# Designing a minibinder for a DUF2288 protein

The target is a DUF2288 domain-containing protein from Halothiobacillus.

Target sequence: MNLPMNPENEPRDTVSTSIACEEPLDRWALFFGQTAPIGWAQIEPFFARGQVIHVGSSLDLVEVAVAVAEDDKSRVADWMASGDFVLLPTDIARHWSSDAADLWGVVVTPWVLIQDRSSNDAPVE

Starting binder: SNKMYKKLKKLLRKLVKIAKSDRGKREKYKKTILKVVLVLEAMKSGEVDEKIAKSYYKRFKKWLKSQ

Every structure and binding outcome described here is a computational prediction, not a measurement.

## Leu12His, Val37Met, Leu38Trp and Glu41Tyr

Problem: By your best estimate, do these changes to the binder strengthen, weaken or preserve binding?

Solution: They weaken it, by this estimate. Originally, Leu12 in the binder's first helix meets target Ala29, and Val37 in the second meets target Ala29 and Leu30; Leu38 and Glu41 make no lasting contact. The variant cannot be placed reliably, perhaps because larger side chains crowd this nonpolar patch. The starting binder remains the parent sequence.

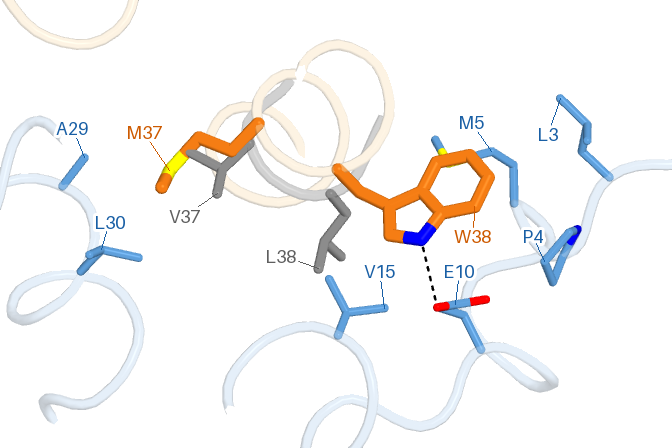
Leu38Trp and Val37Met near target Ala29 and Leu30, with old side chains gray, new ones orange and target residues blue. Each close-up shows one of several predicted models, with close polar atoms joined by dashes; a bond that most other predictions lack is treated as absent in the text.

## Arg26Leu

Problem: Is predicted binding impaired by Arg26Leu?

Solution: Yes, severely. Arg26, in the second helix, rests against target Phe32 and forms a salt bridge with target Asp60. Leucine is greasy but has no charge to offer Asp60, which probably explains why no dependable complex emerges.

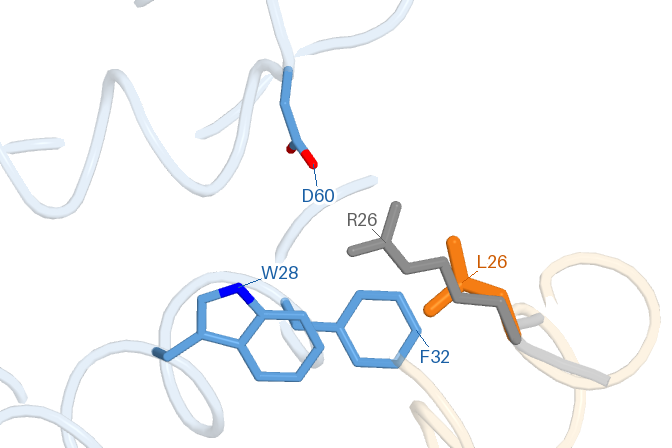
Arg26Leu overlaid on the parent pose, with target Trp28, Phe32 and Asp60.

## Ile33Tyr and Val37His

Problem: Relative to the parent sequence, would this pair be expected to raise or lower binding?

Solution: Lower it, most likely by a lot. Binder Ile33 covers target Ala29 and Phe32, one helical turn from Val37. The binding mode becomes uncertain, suggesting that bulky, partly polar rings suit this patch poorly.

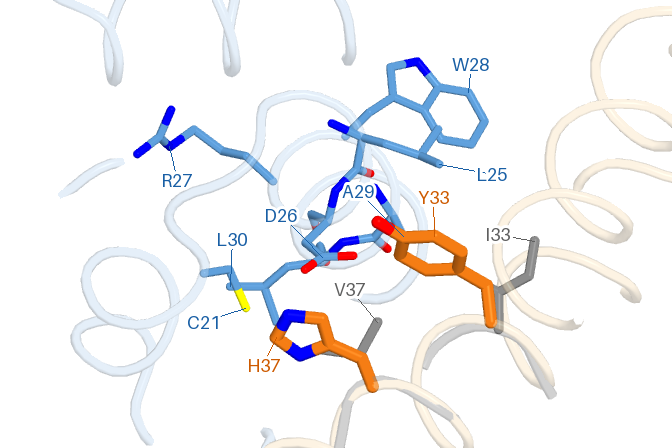
Ile33Tyr and Val37His overlaid on the parent pose, with target Ala29 and Leu30.

## Lys35Glu, Lys44Met, Glu47Phe and Val48Ile

Problem: Assume these changes are introduced. Is binding predicted to drop?

Solution: Yes, predicted to drop steeply. These positions, in the second helix and the following loop, have no steady hold on the target, yet the variant finds no trustworthy pose. The contacts do not explain why.

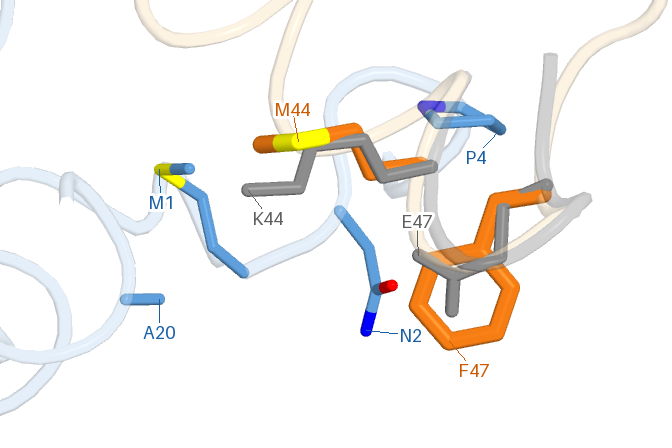
Lys44Met and Glu47Phe overlaid on the parent pose, with target Met1, Pro4 and Ala20.

## Val16Ile, Lys20Trp, Arg23Val and Ala42Asp

Problem: Would you estimate that this variant strengthens, weakens or preserves binding?

Solution: It weakens it greatly, by this estimate. Val16 and Lys20, in the first helix, both lean on target Trp28, and Val16 also meets target Leu25; the other two make no stable contact. No convincing pose remains. Crowding around Trp28 is one possible cause.

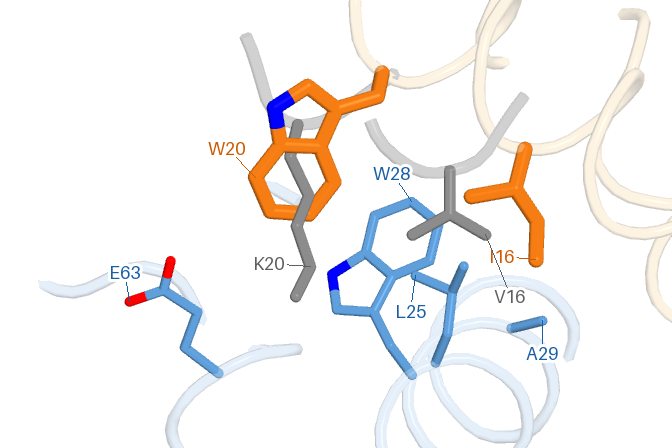
Val16Ile and Lys20Trp with target Leu25, Trp28 and Glu63.

## Lys20Ile and Lys31Glu

Problem: Do these changes impair modelled binding?

Solution: Yes, badly. Lys20 gives up its long, flexible chain beside target Trp28, while Lys31 has no regular partner. The placement becomes unreliable. Both changes reduce positive charge, which may matter against this acidic target.

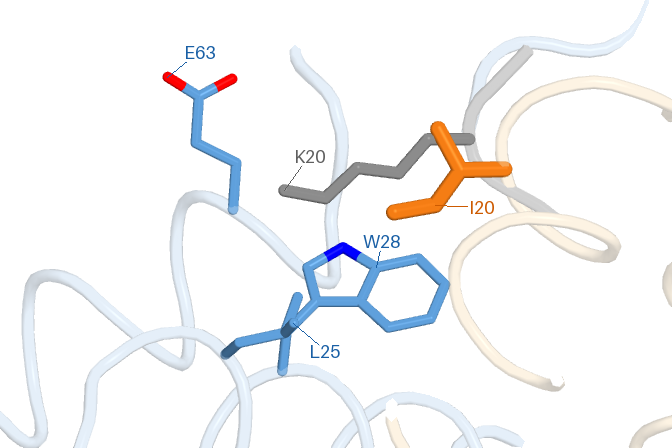
Lys20Ile with target Leu25, Trp28 and Glu63.

## Glu27Ala, Leu34Gln, Val37Ile and Met43Leu

Problem: Would you expect this set to raise or lower binding?

Solution: Raise it, most likely by a wide margin. Along the second helix, Gln34 keeps leucine's contact with target Gly33 and adds a hydrogen bond to its backbone. Ile37 still covers target Ala29 and Leu30, Ala27 lets go of target Trp104, and Leu43 grazes target Ile19.

The binder shifts: its Ser1 and Tyr5 reach target Ser18, Ile19 and Glu22, while Lys9 loses a salt bridge to target Glu23 and Ile33 leaves target Ala29. The glutamine's hydrogen bond and the removal of an acid plausibly help, though neither is isolated. This variant becomes the parent sequence.

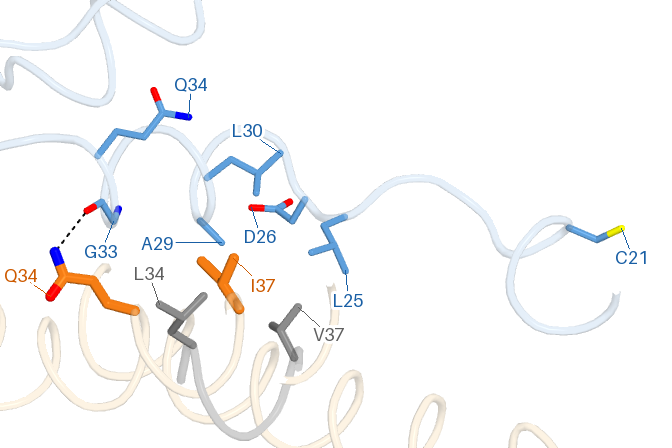
Val37Ile and Leu34Gln with target Ala29, Leu30 and Gly33.

## Ala19Phe, Arg26Tyr, Leu38Ala and Ile52Tyr

Problem: Suppose these changes are made. Is binding predicted to fall?

Solution: Yes, predicted to fall sharply. Binder Ala19 sits against target Trp28, and Arg26 now spans target Trp28, Phe32 and Glu125 while pairing with Asp60. Leu38 and Ile52 lie outside the interface. Added bulk or the missing charge could explain why the pose turns uncertain.

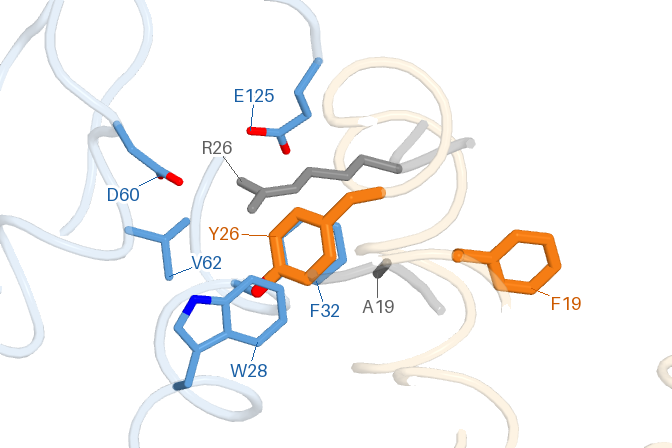
Arg26Tyr and Ala19Phe overlaid on the parent pose, with target Trp28, Phe32 and Asp60.

## Arg26Gln

Problem: What is your best estimate: does Arg26Gln strengthen, weaken or preserve binding?

Solution: It weakens it greatly, by this estimate. Glutamine keeps target Phe32 but loses Trp28, Glu125 and the Asp60 salt bridge. Binder Arg23 also loses its hydrogen bond to the backbone of target Val124. Since both leucine and glutamine fall short, position 26 appears to need arginine's reach and charge.

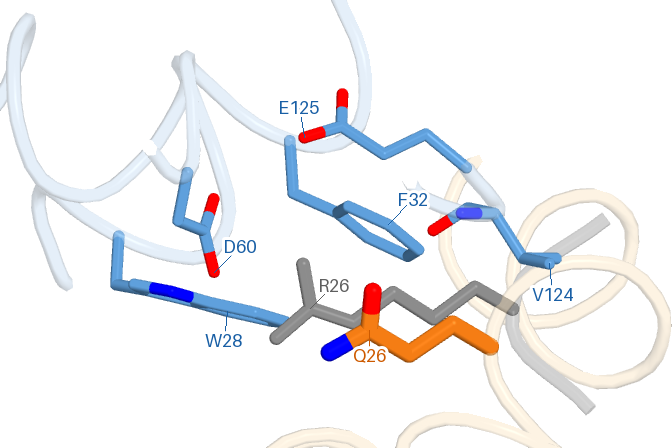
Arg26Gln with target Trp28, Phe32, Asp60 and Glu125.

## Lys20Val, Arg23Gln, Ile33Met and Lys44Leu

Problem: Is predicted binding impaired in this variant?

Solution: Yes, heavily. In the parent sequence, Arg23 pairs with target Asp60 and holds Val124, while Lys20, Ile33 and Lys44 touch target Trp28, Phe32 and Ile19, respectively. No credible pose survives, possibly because so much positive charge disappears at once.

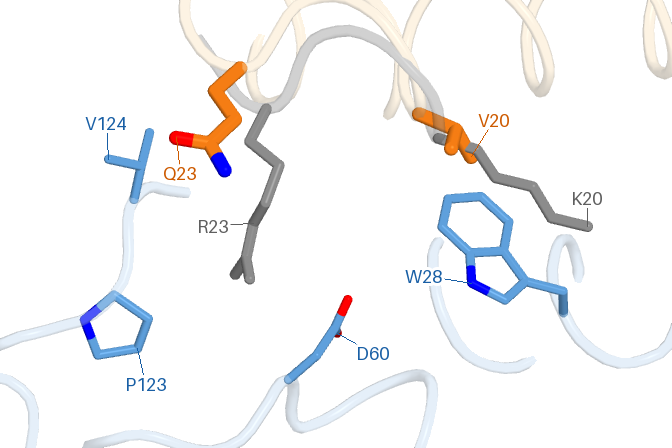
Arg23Gln and Lys20Val overlaid on the parent pose, with target Trp28, Asp60 and Val124.

## Lys6Arg and Val16Ala

Problem: Compared with the parent sequence, should this pair raise or lower binding?

Solution: Raise it, most likely. Ala16 keeps valine's contacts with target Trp28 and Ala29, while Arg6 drops lysine's faint contact with target Glu22. The binder shifts, releasing target Ser18 and Ile19. The smaller alanine may let the first helix settle better, although no new contact explains the gain. Both changes enter the parent sequence.

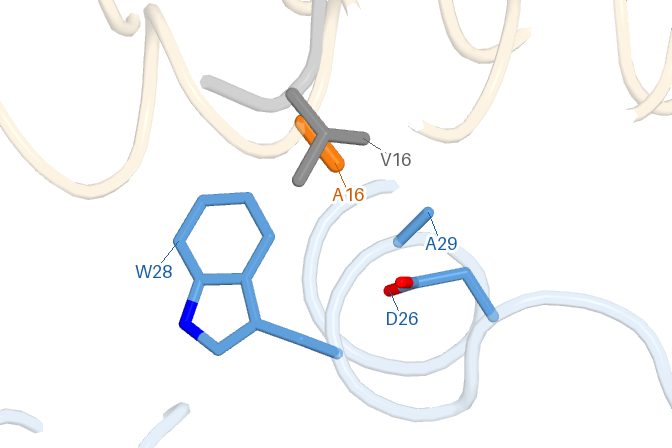
Val16Ala with target Asp26, Trp28 and Ala29.

## Lys20Ile, Ile33Leu, Gln34Ser and Leu40Arg

Problem: Assume these changes are introduced. Is binding predicted to drop?

Solution: Yes, predicted to drop a long way. Ile20 and Leu33 still reach target Trp28 and Phe32. Ser34 keeps the hydrogen bond to target Gly33 but not the packing, and Arg40 abandons target Leu25.

As the pose moves, binder Lys9 gives up target Glu23 and Leu25 for Asp26, Arg13 engages Leu25 and Asp26, and Arg23 loses its salt bridge to target Asp60. The gains apparently do not cover the losses.

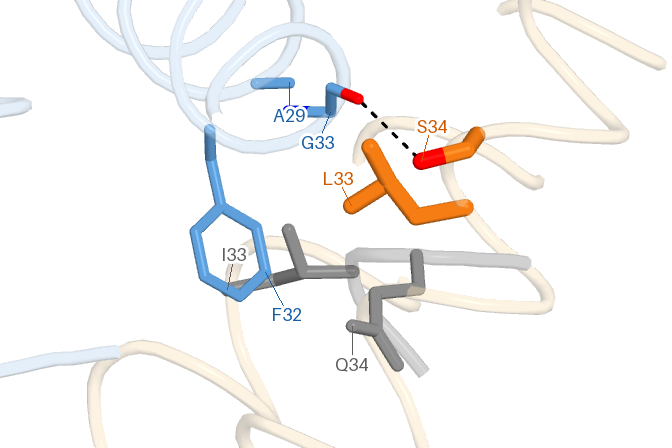
Ile33Leu and Gln34Ser with target Ala29, Phe32 and Gly33.

## Lys9Glu, Arg13Glu, Ala16Asp and Ala19Thr

Problem: Do you estimate that these changes strengthen, weaken or preserve binding?

Solution: They weaken it greatly, by this estimate. In the first helix, Lys9 holds target Leu25 and the Glu23 backbone, Arg13 brushes target Asp26, and both alanines meet target Trp28. The variant has no reliable placement; its new acids are probably repelled by the target's own.

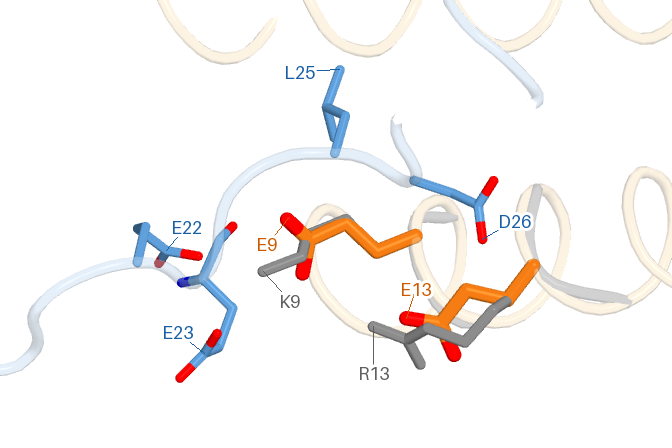
Lys9Glu and Arg13Glu overlaid on the parent pose, with target Glu22, Glu23, Leu25 and Asp26.

## Lys20Val and Ile33Ala

Problem: Does this pair impair modelled binding?

Solution: Yes, severely. Both side chains shrink, and the pose becomes doubtful. Less cover for target Trp28 at position 20 and target Phe32 at position 33 is a plausible cause, as is the lost charge.

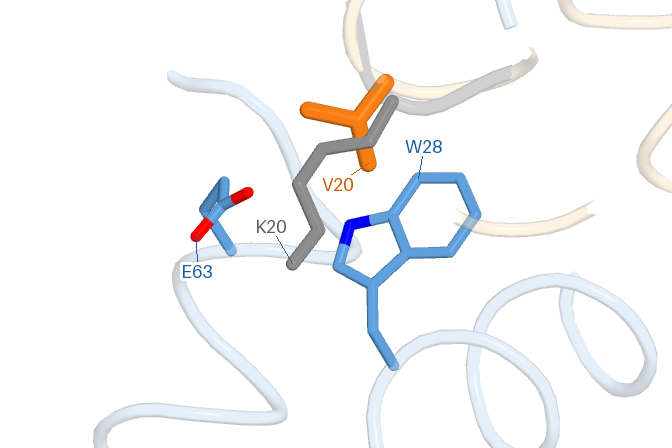
Lys20Val overlaid on the parent pose, with target Trp28 and Glu63.

## Ala19Tyr and Ile33Glu

Problem: Would these changes be expected to raise or lower binding?

Solution: Lower it, most likely by a lot. A large ring replaces the methyl against target Trp28, and an acid replaces the hydrocarbon against target Phe32. Either mismatch could account for the lack of a dependable complex.

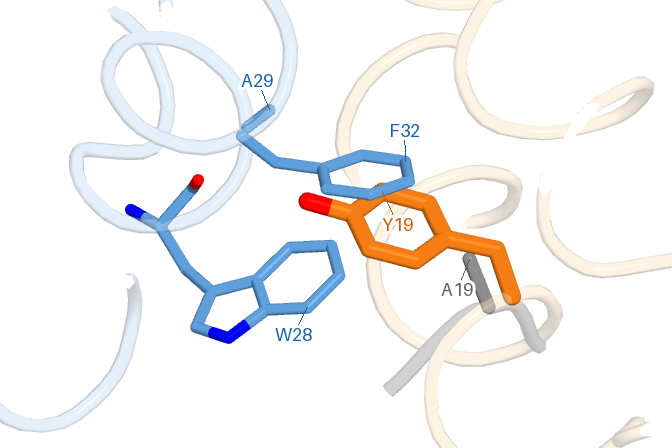
Ala19Tyr overlaid on the parent pose, with target Trp28, Ala29 and Phe32.

## Lys25Leu and Ala27Glu

Problem: With these changes in place, is binding predicted to drop?

Solution: No, predicted to stay about level. Position 25 stays clear of the target, and position 27 loses only a glancing contact with target Glu125. Binder Arg26 and Lys30 ease off target Glu125 and Gly33, apparently at little cost. Restoring Glu27 is tolerated, so its earlier removal probably did not drive that gain. The parent sequence stays unchanged.

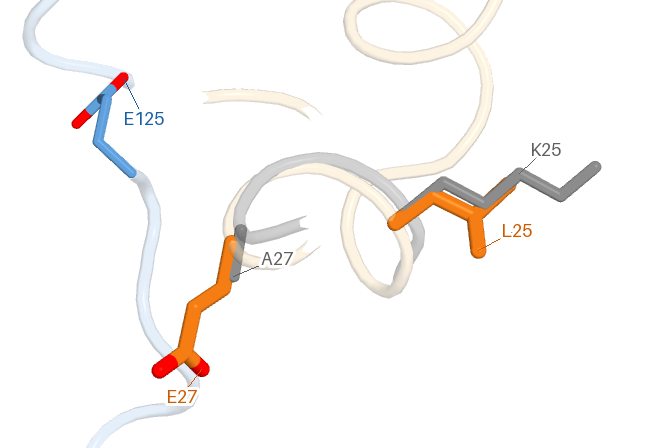
Ala27Glu and Lys25Leu with target Glu125.

## Lys20Arg

Problem: By your best estimate, does Lys20Arg strengthen, weaken or preserve binding?

Solution: It strengthens it, by this estimate. Arginine still lies against target Trp28 and adds a salt bridge to target Glu63. Its longer reach probably lets it serve both the ring and the acid. The change is kept.

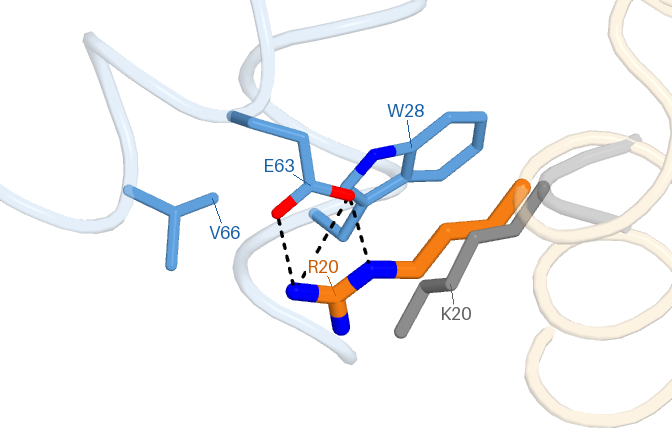
Lys20Arg with target Trp28, Glu63 and Val66.

## What this target wants

The best design carries Lys6Arg, Val16Ala, Lys20Arg, Glu27Ala, Leu34Gln, Val37Ile and Met43Leu, and is predicted to bind far better than the starting binder.

Final binder: SNKMYRKLKKLLRKLAKIARSDRGKRAKYKKTIQKVILVLEALKSGEVDEKIAKSYYKRFKKWLKSQ

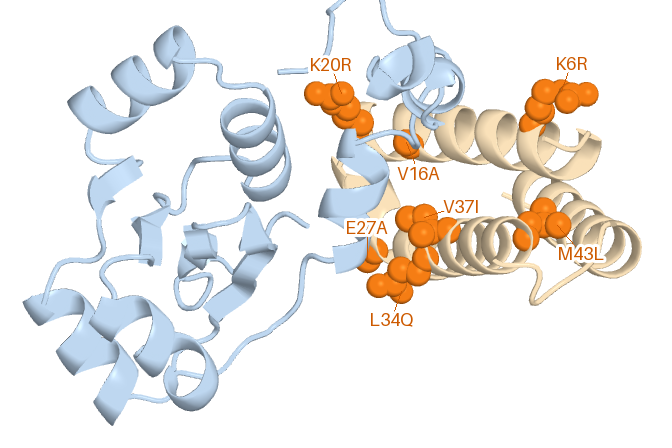
The final complex, with the target pale blue, the binder pale orange and changed side chains as orange spheres.

The predictions favor a close-fitting nonpolar center: binder Ala16 and Ala19 against target Trp28, and Leu12, Ile33, Ile37 and Leu40 against target Ala29, Phe32, Leu30 and Leu25, respectively. Beside it, binder Gln34 offers a hydrogen bond to the backbone of target Gly33.

Around that center, they favor long, positive side chains. Binder Lys9 and Arg13 address target Glu23, Arg20 pairs with Glu63, Arg23 and Arg26 with Asp60, and Lys30 with Glu125. Single changes support only the arginines at 20 and 26 directly.

The predictions argue against replacing Arg26 and, less certainly because the changes come in groups, against bulky rings in the center, acids along the first helix's binding face, and uncharged residues at position 20.